Redesigning a minibinder against a type VI secretion immunity protein

The surface covered by this binder is mostly an exposed strand near the end of the target chain, flanked by a greasy patch made of a neighbouring loop, a second strand and a helix. The strand offers backbone groups for pairing and side chains of both charges, while the patch offers aliphatic and aromatic side chains. The target is a T6SS immunity protein Tdi1 domain-containing protein from Flavobacteriaceae; immunity proteins of this kind protect bacteria from toxins. The binder is a 79-residue minibinder. All structures and outcomes here were computed, not measured: each verdict on binding is a prediction that rests on how a modelled interface was scored.

Target sequence: MNIVELINDSWGWKNIIAEEVLKINDFGNILFRSTEGFFYRICPEELYLEKVANDTQEFSILLENREFIEDWNMDNLVVLAKKKFGNLKEGECYCLKYPAVIGGEYNFDNLGKISLTGLISFSGDVSNQIKDVKDGEKVELKIINTP

Starting binder sequence: MIRVRILLRLGGKEIDFSEEVDLSDPNLPEDMISALIESAEEQLGSELDEEDLEEIEEIVDAFMNMPEMLHDNIRITPV

Predicted complex (target, then binder):
Amino acid sequence: MNIVELINDSWGWKNIIAEEVLKINDFGNILFRSTEGFFYRICPEELYLEKVANDTQEFSILLENREFIEDWNMDNLVVLAKKKFGNLKEGECYCLKYPAVIGGEYNFDNLGKISLTGLISFSGDVSNQIKDVKDGEKVELKIINTP
Amino acid sequence: MIRVRILLRLGGKEIDFSEEVDLSDPNLPEDMISALIESAEEQLGSELDEEDLEEIEEIVDAFMNMPEMLHDNIRITPV
């Protein structure tokens, strides 16, 4: 499946249309350019899609920013994930078993592994479900095993 | 702590399980399986057969890595 199409299917509720994927990290974070020429980051573990640059020049500056790149690389978590699962195969990424927004911790026990396509779909749908939940509000995780 | 609610159909009956859980608890999978079985047997009034036990284990296994769950089966709402 085309990753751009999947982003638009799963995150289309943000009213942002992805045109080109530019970078993907080991935790399925994605940097993409929209049809309007803006640059965005999808962060599956924090369940957000947010603008990071308004044009190519700002984006180029962002990629040279040490603090951004350290946050993007997630080296400490990648080291732990490699220890737990080994190296990624094609199409795989590491993840949090429970996203941070719902109380998942950034630690060894909460590390998982999944397909990139699965993570994009999950994060887009769940982000849509909780888009109106305010910080500090308690949530219920409801699992429905079909009738 | 997060509140987890599982709705499933076993033996022709709807089972509604709800419990607050600690996502950092290393025993969570085993404790959740035991609690769900106990609740299901109480609601059904009988012991679960092997097929129902396997279904409960599969549901809890899927919950233990949320991104693997199909998003149609997950609802997250304010309490």
């Amino acid at each position: 499946m085309n990753i751009v199409e999947l982003i638009n299917d799963s995150w289309g509720w943000k009213n942002i249309i992805a045109e080109e994927v530019l970078k993907i990290n080991d935790f399925g974070n994605i940097l993409f350019r929209s049809t309007e020429g803006f640059f965005y980051r999808i962060c599956p573990e924090e369940l957000y899609l947010e603008k990071v640059a308004n044009d190519t020049q700002e984006f180029s500056i962002l990629l040279e920013n040490r603090e951004f790149i350290e946050d993007w690389n997630m080296d400490n978590l990648v080291v732990l994930a490699k220890k737990k699962f080994g190296n990624l195969k094609e199409g795989e990424c590491y993840c949090l078993k429970y996203p941070a927004v719902i109380g998942g911790e950034y630690n060894f026990d909460n590390l998982g592994k999944i397909s990139l396509t699965g993570l994009i779909s999950f994060s887009g749908d769940v982000s849509n479900q909780i888009k109106d939940v305010k910080d500090g509000e308690k949530v219920e995780l409801k699992i429905i095993n079909t009738p | 702590m997060i509140r987890v609610r599982i709705l499933l159909r076993l033996g022709g009956k709807e089972i509604d399980f709800s419990e607050e859980v600690d996502l950092s608890d290393p025993n969570l999978p085993e404790d959740m399986i035991s609690a769900l079985i106990e609740s299901a047997e109480e609601q059904l009034g009988s012991e679960l057969d092997e097929e129902d036990l396997e279904e409960i284990e599969e549901i809890v296994d899927a919950f233990m890595n949320m991104p693997e769950m199909l998003h149609d089966n997950i609802r997250i709402t304010p309490v």

In the starting model, two binder strands paired with target residues 138 to 145. R3, R5 and L7 on the first strand shared backbone hydrogen bonds with L141, I143 and N145, while N73, R75, T77 and V79, on or beside the third, did so with I144, K142, E140 and K138. Between these strands in sequence, F63, M66 and P67 covered the greasy patch around target Y98, L119, F122 and L141. Each mutant below was compared with the parent sequence, meaning the best design up to that point.

1. The first mutant was L28E, on the binder's first helix, and it ranked worse than the parent sequence, which was kept. L28 had only grazed target Y98. With glutamate there, the model no longer placed the residue reliably against the target. A likely reason is that a charged side chain suits the neighbourhood of an aromatic ring less well than a greasy one.

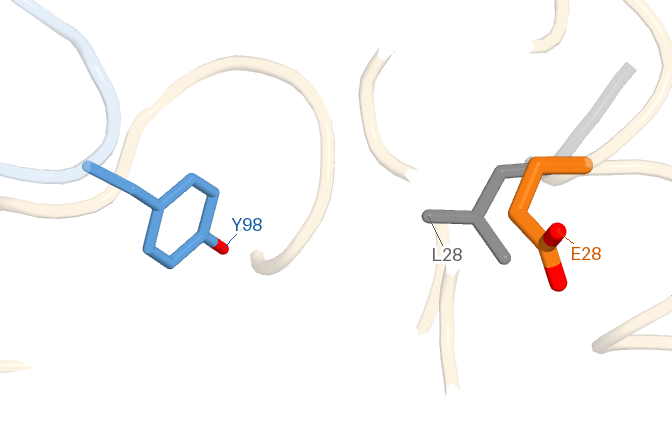
Close-up of L28E near target Y98, with the old side chain in gray, the new one in orange and the target in blue. Here and below, any dashes link polar atoms that lie close in one sampled model; the description keeps to bonds found in a majority of the models.

2. Next came R3E/N73S, pairing a first-strand replacement with one in the loop before the third strand. Predicted binding was weaker, and the parent sequence stayed. R3 had formed a salt bridge with target E140, and N73 a backbone pair with I144; neither contact could be read with confidence in the mutant. Glutamate facing E140 would set two negative charges together, which probably hurt, though the share owed to N73S is unknown.

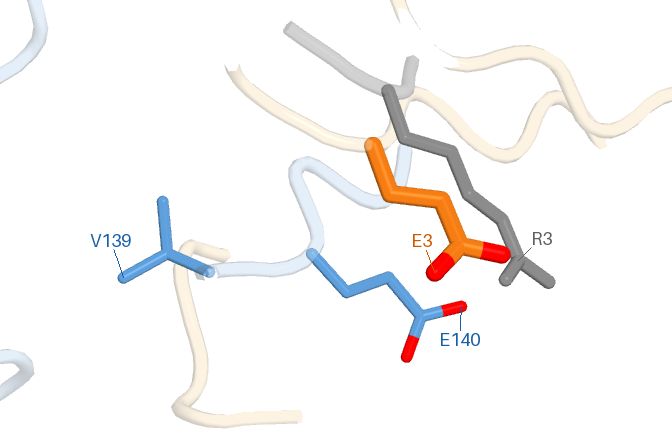
Close-up of R3E beside target V139 and E140.

3. M64Q, a single replacement at the end of the second helix, ranked better and became the new parent sequence. Both the methionine and the glutamine touched target K97 and Y98 only lightly, so the contacts do not explain the predicted gain. What the result does show is that this rim position tolerates a polar, uncharged side chain.

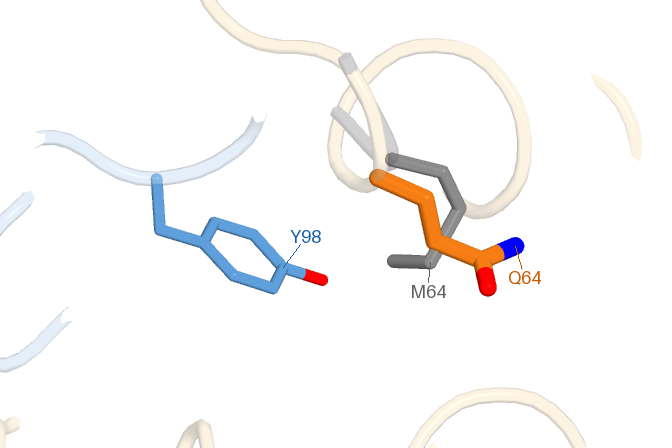
Close-up of M64Q near target Y98.

4. R5N/R75D changed an arginine on each of the two pairing strands and was predicted to be strongly deleterious, so it was dropped. R5 had reached target E140 through a salt bridge and lain along K142, despite the like charge. N5 kept the backbone pairing and hydrogen-bonded to E140, but without a charge; D75 also kept its backbone pair with K142. The loss of positive charge facing E140 may account for part of the drop, but the two replacements were not separated.

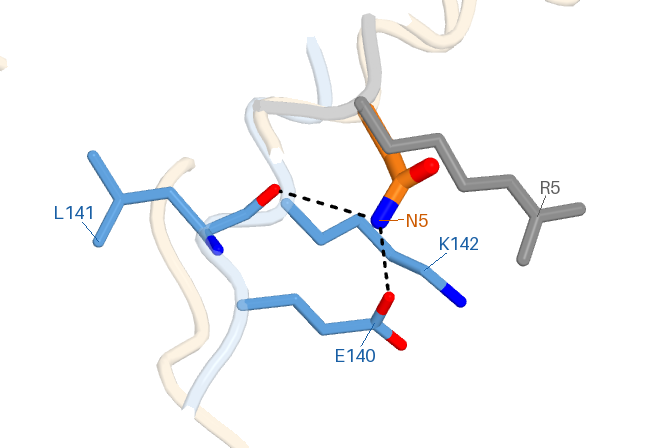
Close-up of R5N beside target E140, L141 and K142.

5. M66L/T77S combined a replacement in the loop after the second helix with one on the third strand. It ranked better and was carried forward. L66 kept its backbone pair with target K97 and its packing on Y98, F122 and L141, but lost contact with P99 and I102. S77 held the same backbone pair with E140 as the threonine had. Nothing in these contacts accounts for the predicted improvement, and either replacement could be behind it.

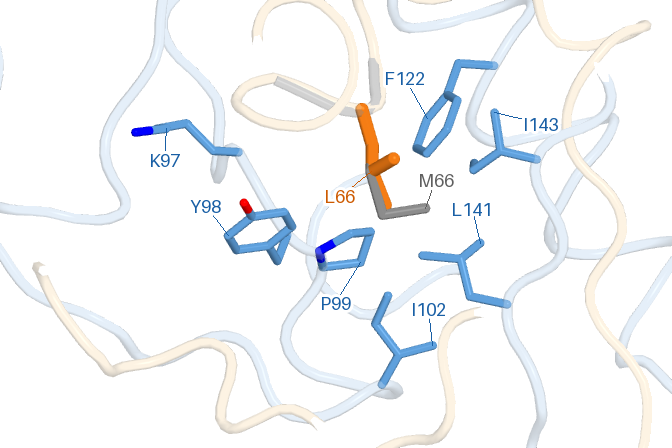
Close-up of M66L among target K97, Y98, P99, I102, F122, L141 and I143.

6. L66F/I74L returned to that loop position and added a replacement at the start of the third strand. It ranked worse, leaving the parent sequence in place. F66 regained target P99 and I102 while keeping its other partners, whereas L74 kept its backbone hydrogen bond to Q129 but gave up I74's packing on F122. The lost packing at 74 may have outweighed the wider reach at 66, although the larger ring could itself have been a poor fit.

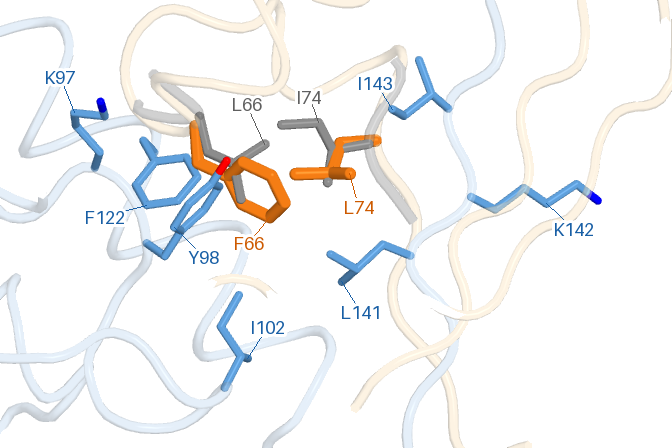
Close-up of L66F and I74L with target K97, Y98, I102, F122, L141, K142 and I143.

7. R9E/S24N altered the end of the first strand and a loop ahead of the first helix. The pair was predicted to be beneficial and gave a new parent sequence. E9 rested on target P147 just as R9 had. N24 still lay against E105, and its side chain added a hydrogen bond to the backbone of G103. That extra bond is a plausible source of the gain, but R9E may also have contributed.

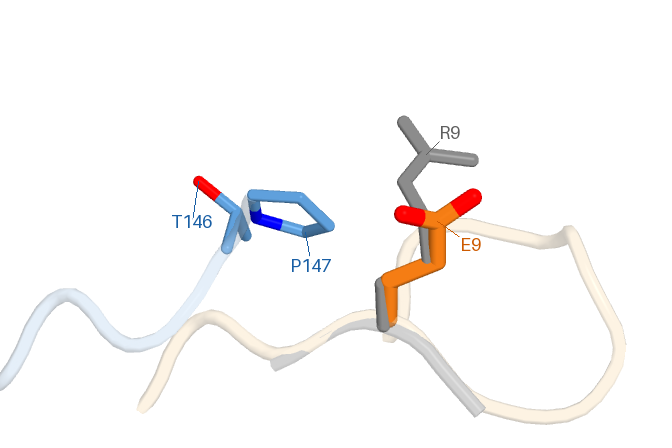
Close-up of R9E near target T146 and P147.

8. I2V/H71S trimmed one side chain on the first strand and another in the loop before the third. It was predicted to be neutral, and the parent sequence was retained. V2 still packed on target V139, and S71 still met D125 with both packing and a hydrogen bond. Since the listed partners survived both replacements, an unchanged ranking is what one would expect.

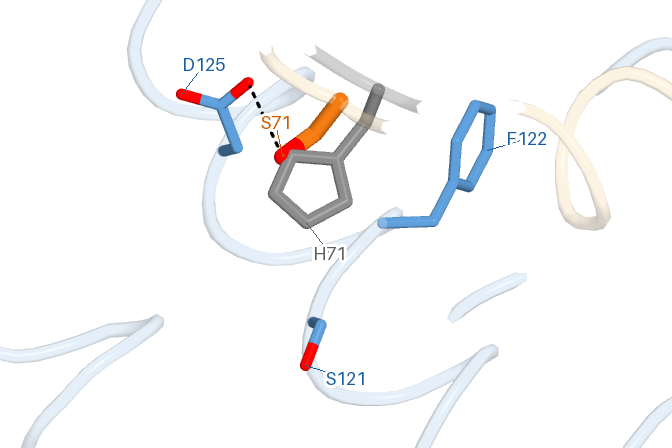
Close-up of H71S near target S121, F122 and D125.

9. L8Y/V79I placed an aromatic residue on the first strand and a slightly larger aliphatic one at the binder's last position. Predicted binding was stronger, and this mutant became the parent sequence. Y8 packed on target N145, where L8 had made only passing contact; I79 kept its backbone pair with K138 and its packing on K138, V139 and E140. The model also lost some polar contacts, including the R3 salt bridge with E140. The fuller contact from the larger Y8 may have helped, but the pair was not split.

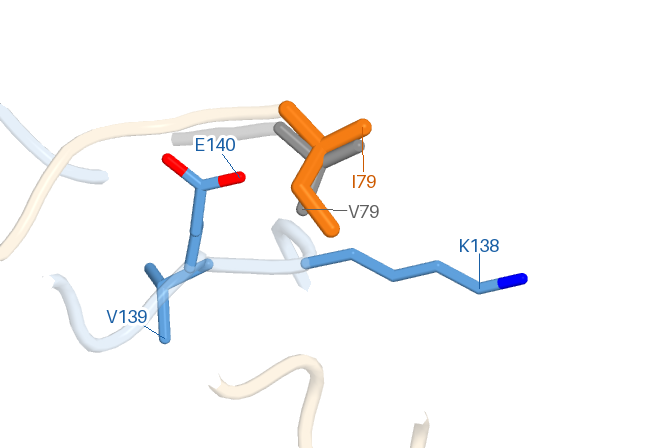
Close-up of V79I beside target K138, V139 and E140.

10. I59L, a lone replacement on the second helix, was predicted to be harmless but no improvement, so it was not adopted. L59 packed on target N145 more firmly than I59 had, while I2 lost I102 and L28 lost Y98. The swap keeps size and greasiness almost constant, which fits the flat result.

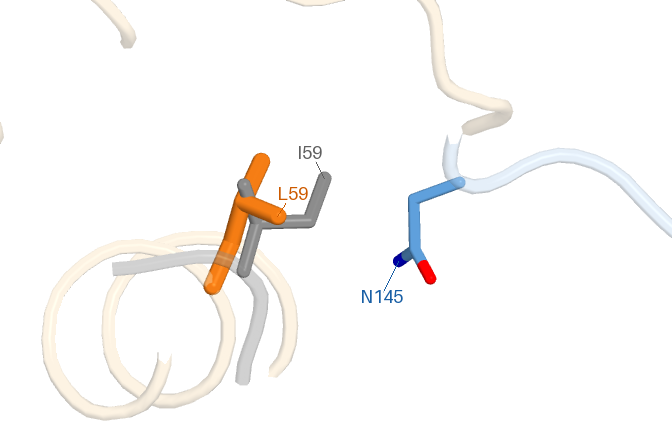
Close-up of I59L near target N145.

11. L7F/I76R changed a residue on each pairing strand and ranked far worse, so the parent sequence remained. L7 had packed on target K142 and paired with I143 and N145; I76 had packed on I130, V139 and L141. Neither new side chain could be placed with confidence. Putting a positive charge where I76 met greasy neighbours is a probable cause, but L7F cannot be cleared.

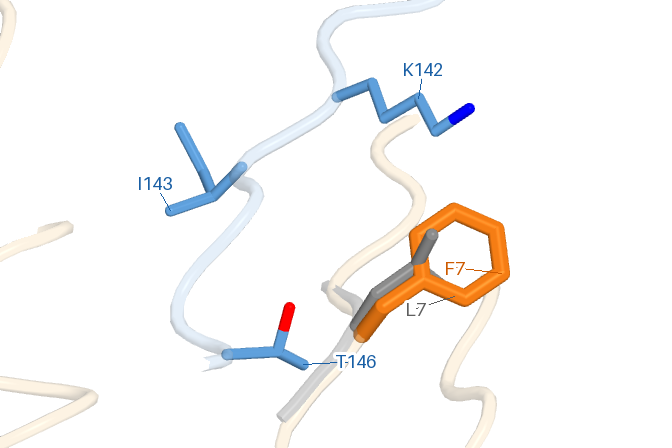
Close-up of L7F, laid onto the earlier design's pose, near target K142, I143 and T146.

12. E68G/R75Q removed a charge from the loop and another from the third strand. The ranking hardly moved, and the parent sequence was kept. G68 made less contact with target I114 than E68 had, whereas Q75 preserved both the backbone pair with K142 and the packing on K142 and I144. Glutamine is long enough to replace most of arginine's contact here, which may be why losing the charge cost so little.

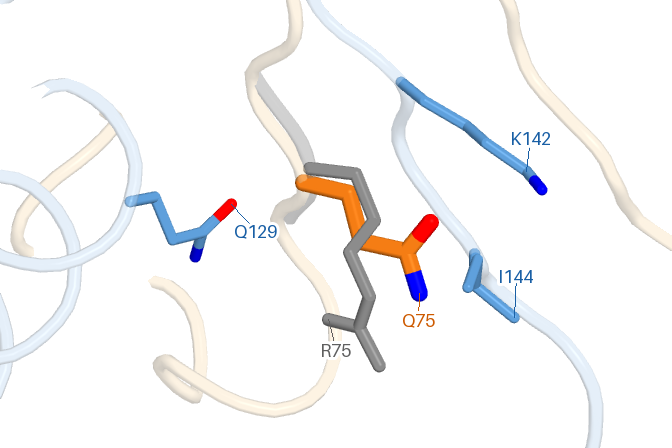
Close-up of R75Q near target Q129, K142 and I144.

13. P67W/I79R put a large ring in the loop and a charge at the chain's end. It was predicted to be severely harmful and was discarded. P67 had packed on target K97, L119 and F122, and I79 on K138, V139 and E140; the mutant gave no dependable placement for either new residue. Tryptophan is far bulkier than proline and may not fit the patch, while R79 would bring a positive charge close to K138. Either could be responsible.

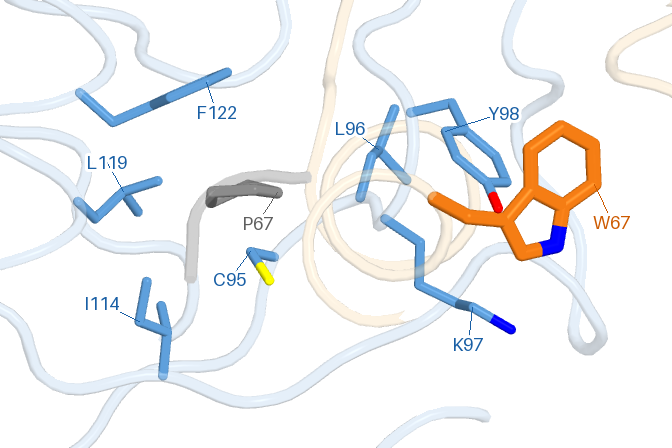
Close-up of P67W, laid onto the earlier design's pose, near target C95, L96, K97, Y98, I114, L119 and F122.

14. D72Y, a single replacement in the loop before the third strand, ranked worse and was not kept. Neither D72 nor Y72 made a lasting contact with the target. Contacts elsewhere did slip: L28 lost Y98, H71 lost S121 and R75 lost its packing on K142. The effect therefore seems indirect, and its cause is unclear.

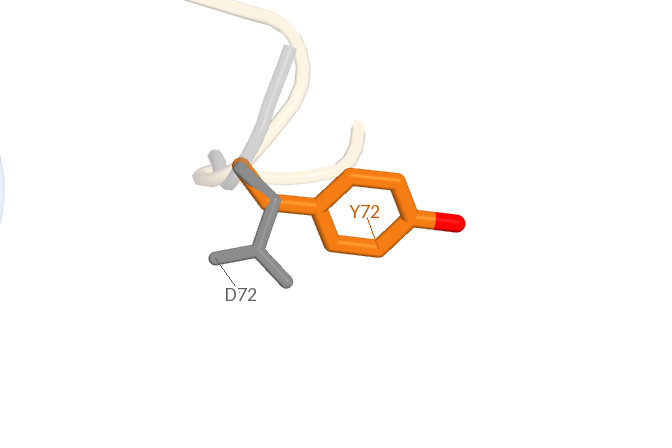
Close-up of D72Y, with no target residue near enough to be drawn.

15. L70E/N73L changed two more positions in that loop, and predicted binding was essentially unchanged; the parent sequence stood. Residue 70 did not touch the target in either version. L73 kept both the backbone pair with target I144 and the packing on it, so the main contact here appears not to depend on the asparagine side chain.

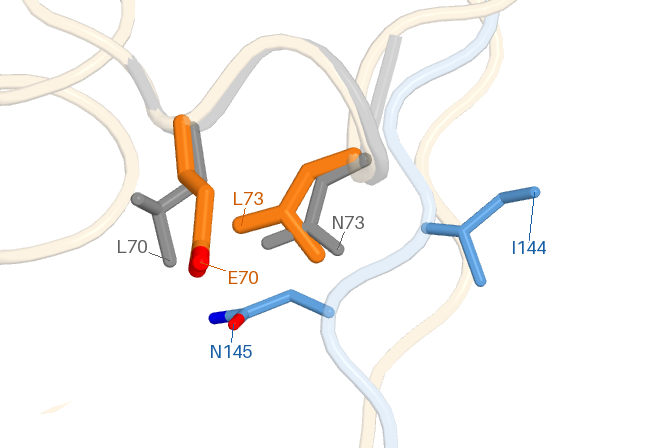
Close-up of N73L and L70E near target I144 and N145.

16. F63Y/Q64I altered neighbours at the end of the second helix and ranked far worse, so it went no further. F63 had packed on target Y98, L141 and I143. Y63 instead packed on and hydrogen-bonded to N145, leaving that greasy group, while I64 gained a backbone hydrogen bond to Y98. The added hydroxyl probably sat poorly among greasy side chains, though Q64I may share the blame.

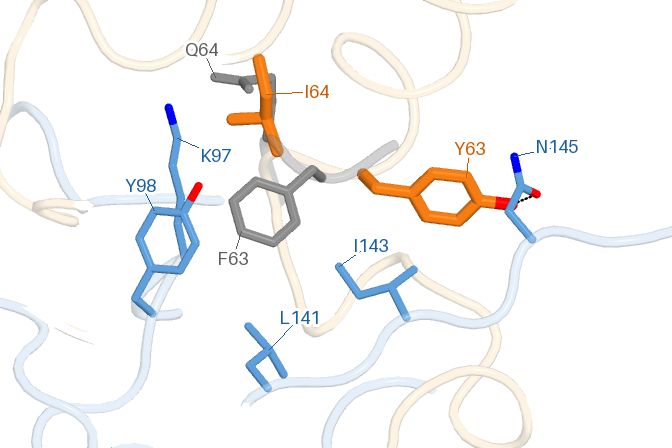
Close-up of F63Y and Q64I near target K97, Y98, L141, I143 and N145.

17. P67L/I76F kept both positions greasy but changed their shape, and was predicted to be highly deleterious. The parent sequence stayed. The contacts of P67 with target K97, L119 and F122, and those of I76 with I130, V139 and L141, could no longer be assigned reliably. Because both new residues are greasy, lost greasiness is an unlikely explanation; size or shape is a likelier one, at one position or both.

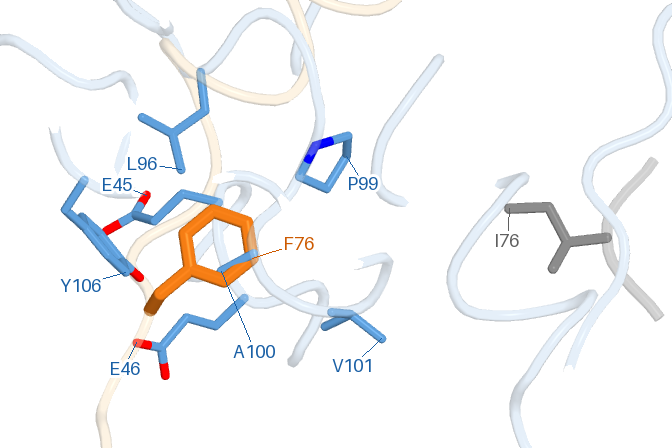
Close-up of I76F, laid onto the earlier design's pose, near target E45, E46, L96, P99, A100, V101 and Y106.

18. V4E/P67S placed a charge on the first strand and a small polar residue in the loop. Predicted binding was much weaker, and the mutant was rejected. V4 had packed on target L141 and P67 on K97, L119 and F122, but neither replacement settled into a trustworthy position. A charged residue facing L141 is a reasonable suspect, with the loss of P67 another.

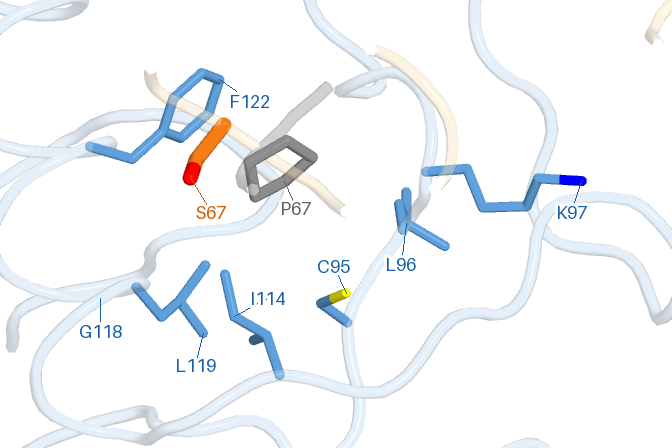
Close-up of P67S, laid onto the earlier design's pose, near target C95, L96, K97, I114, G118, L119 and F122.

The best design overall was therefore the L8Y/V79I mutant, which also carried M64Q, M66L/T77S and R9E/S24N. It ranked far better than the starting design, with a confidently modelled interface.

Final binder sequence: MIRVRILYELGGKEIDFSEEVDLNDPNLPEDMISALIESAEEQLGSELDEEDLEEIEEIVDAFQNLPEMLHDNIRISPI

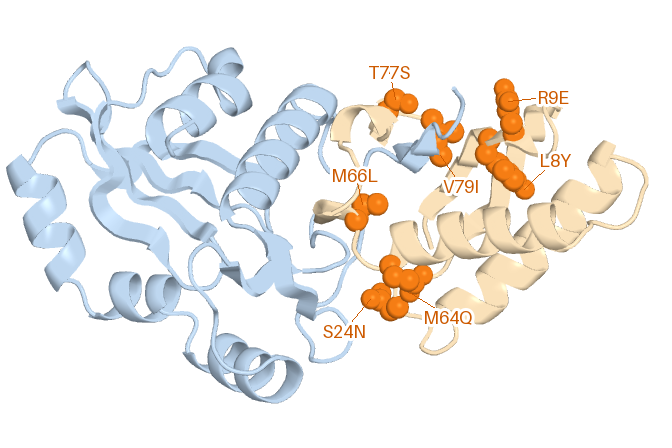
The whole final complex, with the target in pale blue, the binder in pale orange and the side chains that differ from the start as orange spheres.

What the predictions favor for this target is, first, a binder that pairs with the strand from K138 to N145 from both sides of its own sheet contact, through residues 3, 5 and 7 and residues 73, 75, 77 and 79. Backbone pairing was not enough by itself, since R5N/R75D kept it and still ranked far worse. Positive charge at 3 and 5, facing target E140, looks worth keeping, though both tests included a second replacement. At 75, glutamine did no predicted harm alongside E68G.

The greasy patch favors aliphatic side chains at 4, 66, 74 and 76, and phenylalanine at 63. Leucine did well at 66, and phenylalanine less well, each with a partner replacement. P67 is best left alone: tryptophan, leucine and serine all accompanied large predicted losses, although never on their own. Charge at 4, 76 or 79 is also best avoided, with the same caution. The clearer warnings, from single replacements, are against glutamate at 28 and tyrosine at 72.

The rim is more forgiving. Glutamine at 64 was beneficial by itself, and leucine at 59 was neutral. Asparagine at 24, offering a hydrogen bond to the backbone of G103, and tyrosine at 8, packing on N145, both belonged to predicted improvements and are reasonable choices, even if their separate shares remain unknown.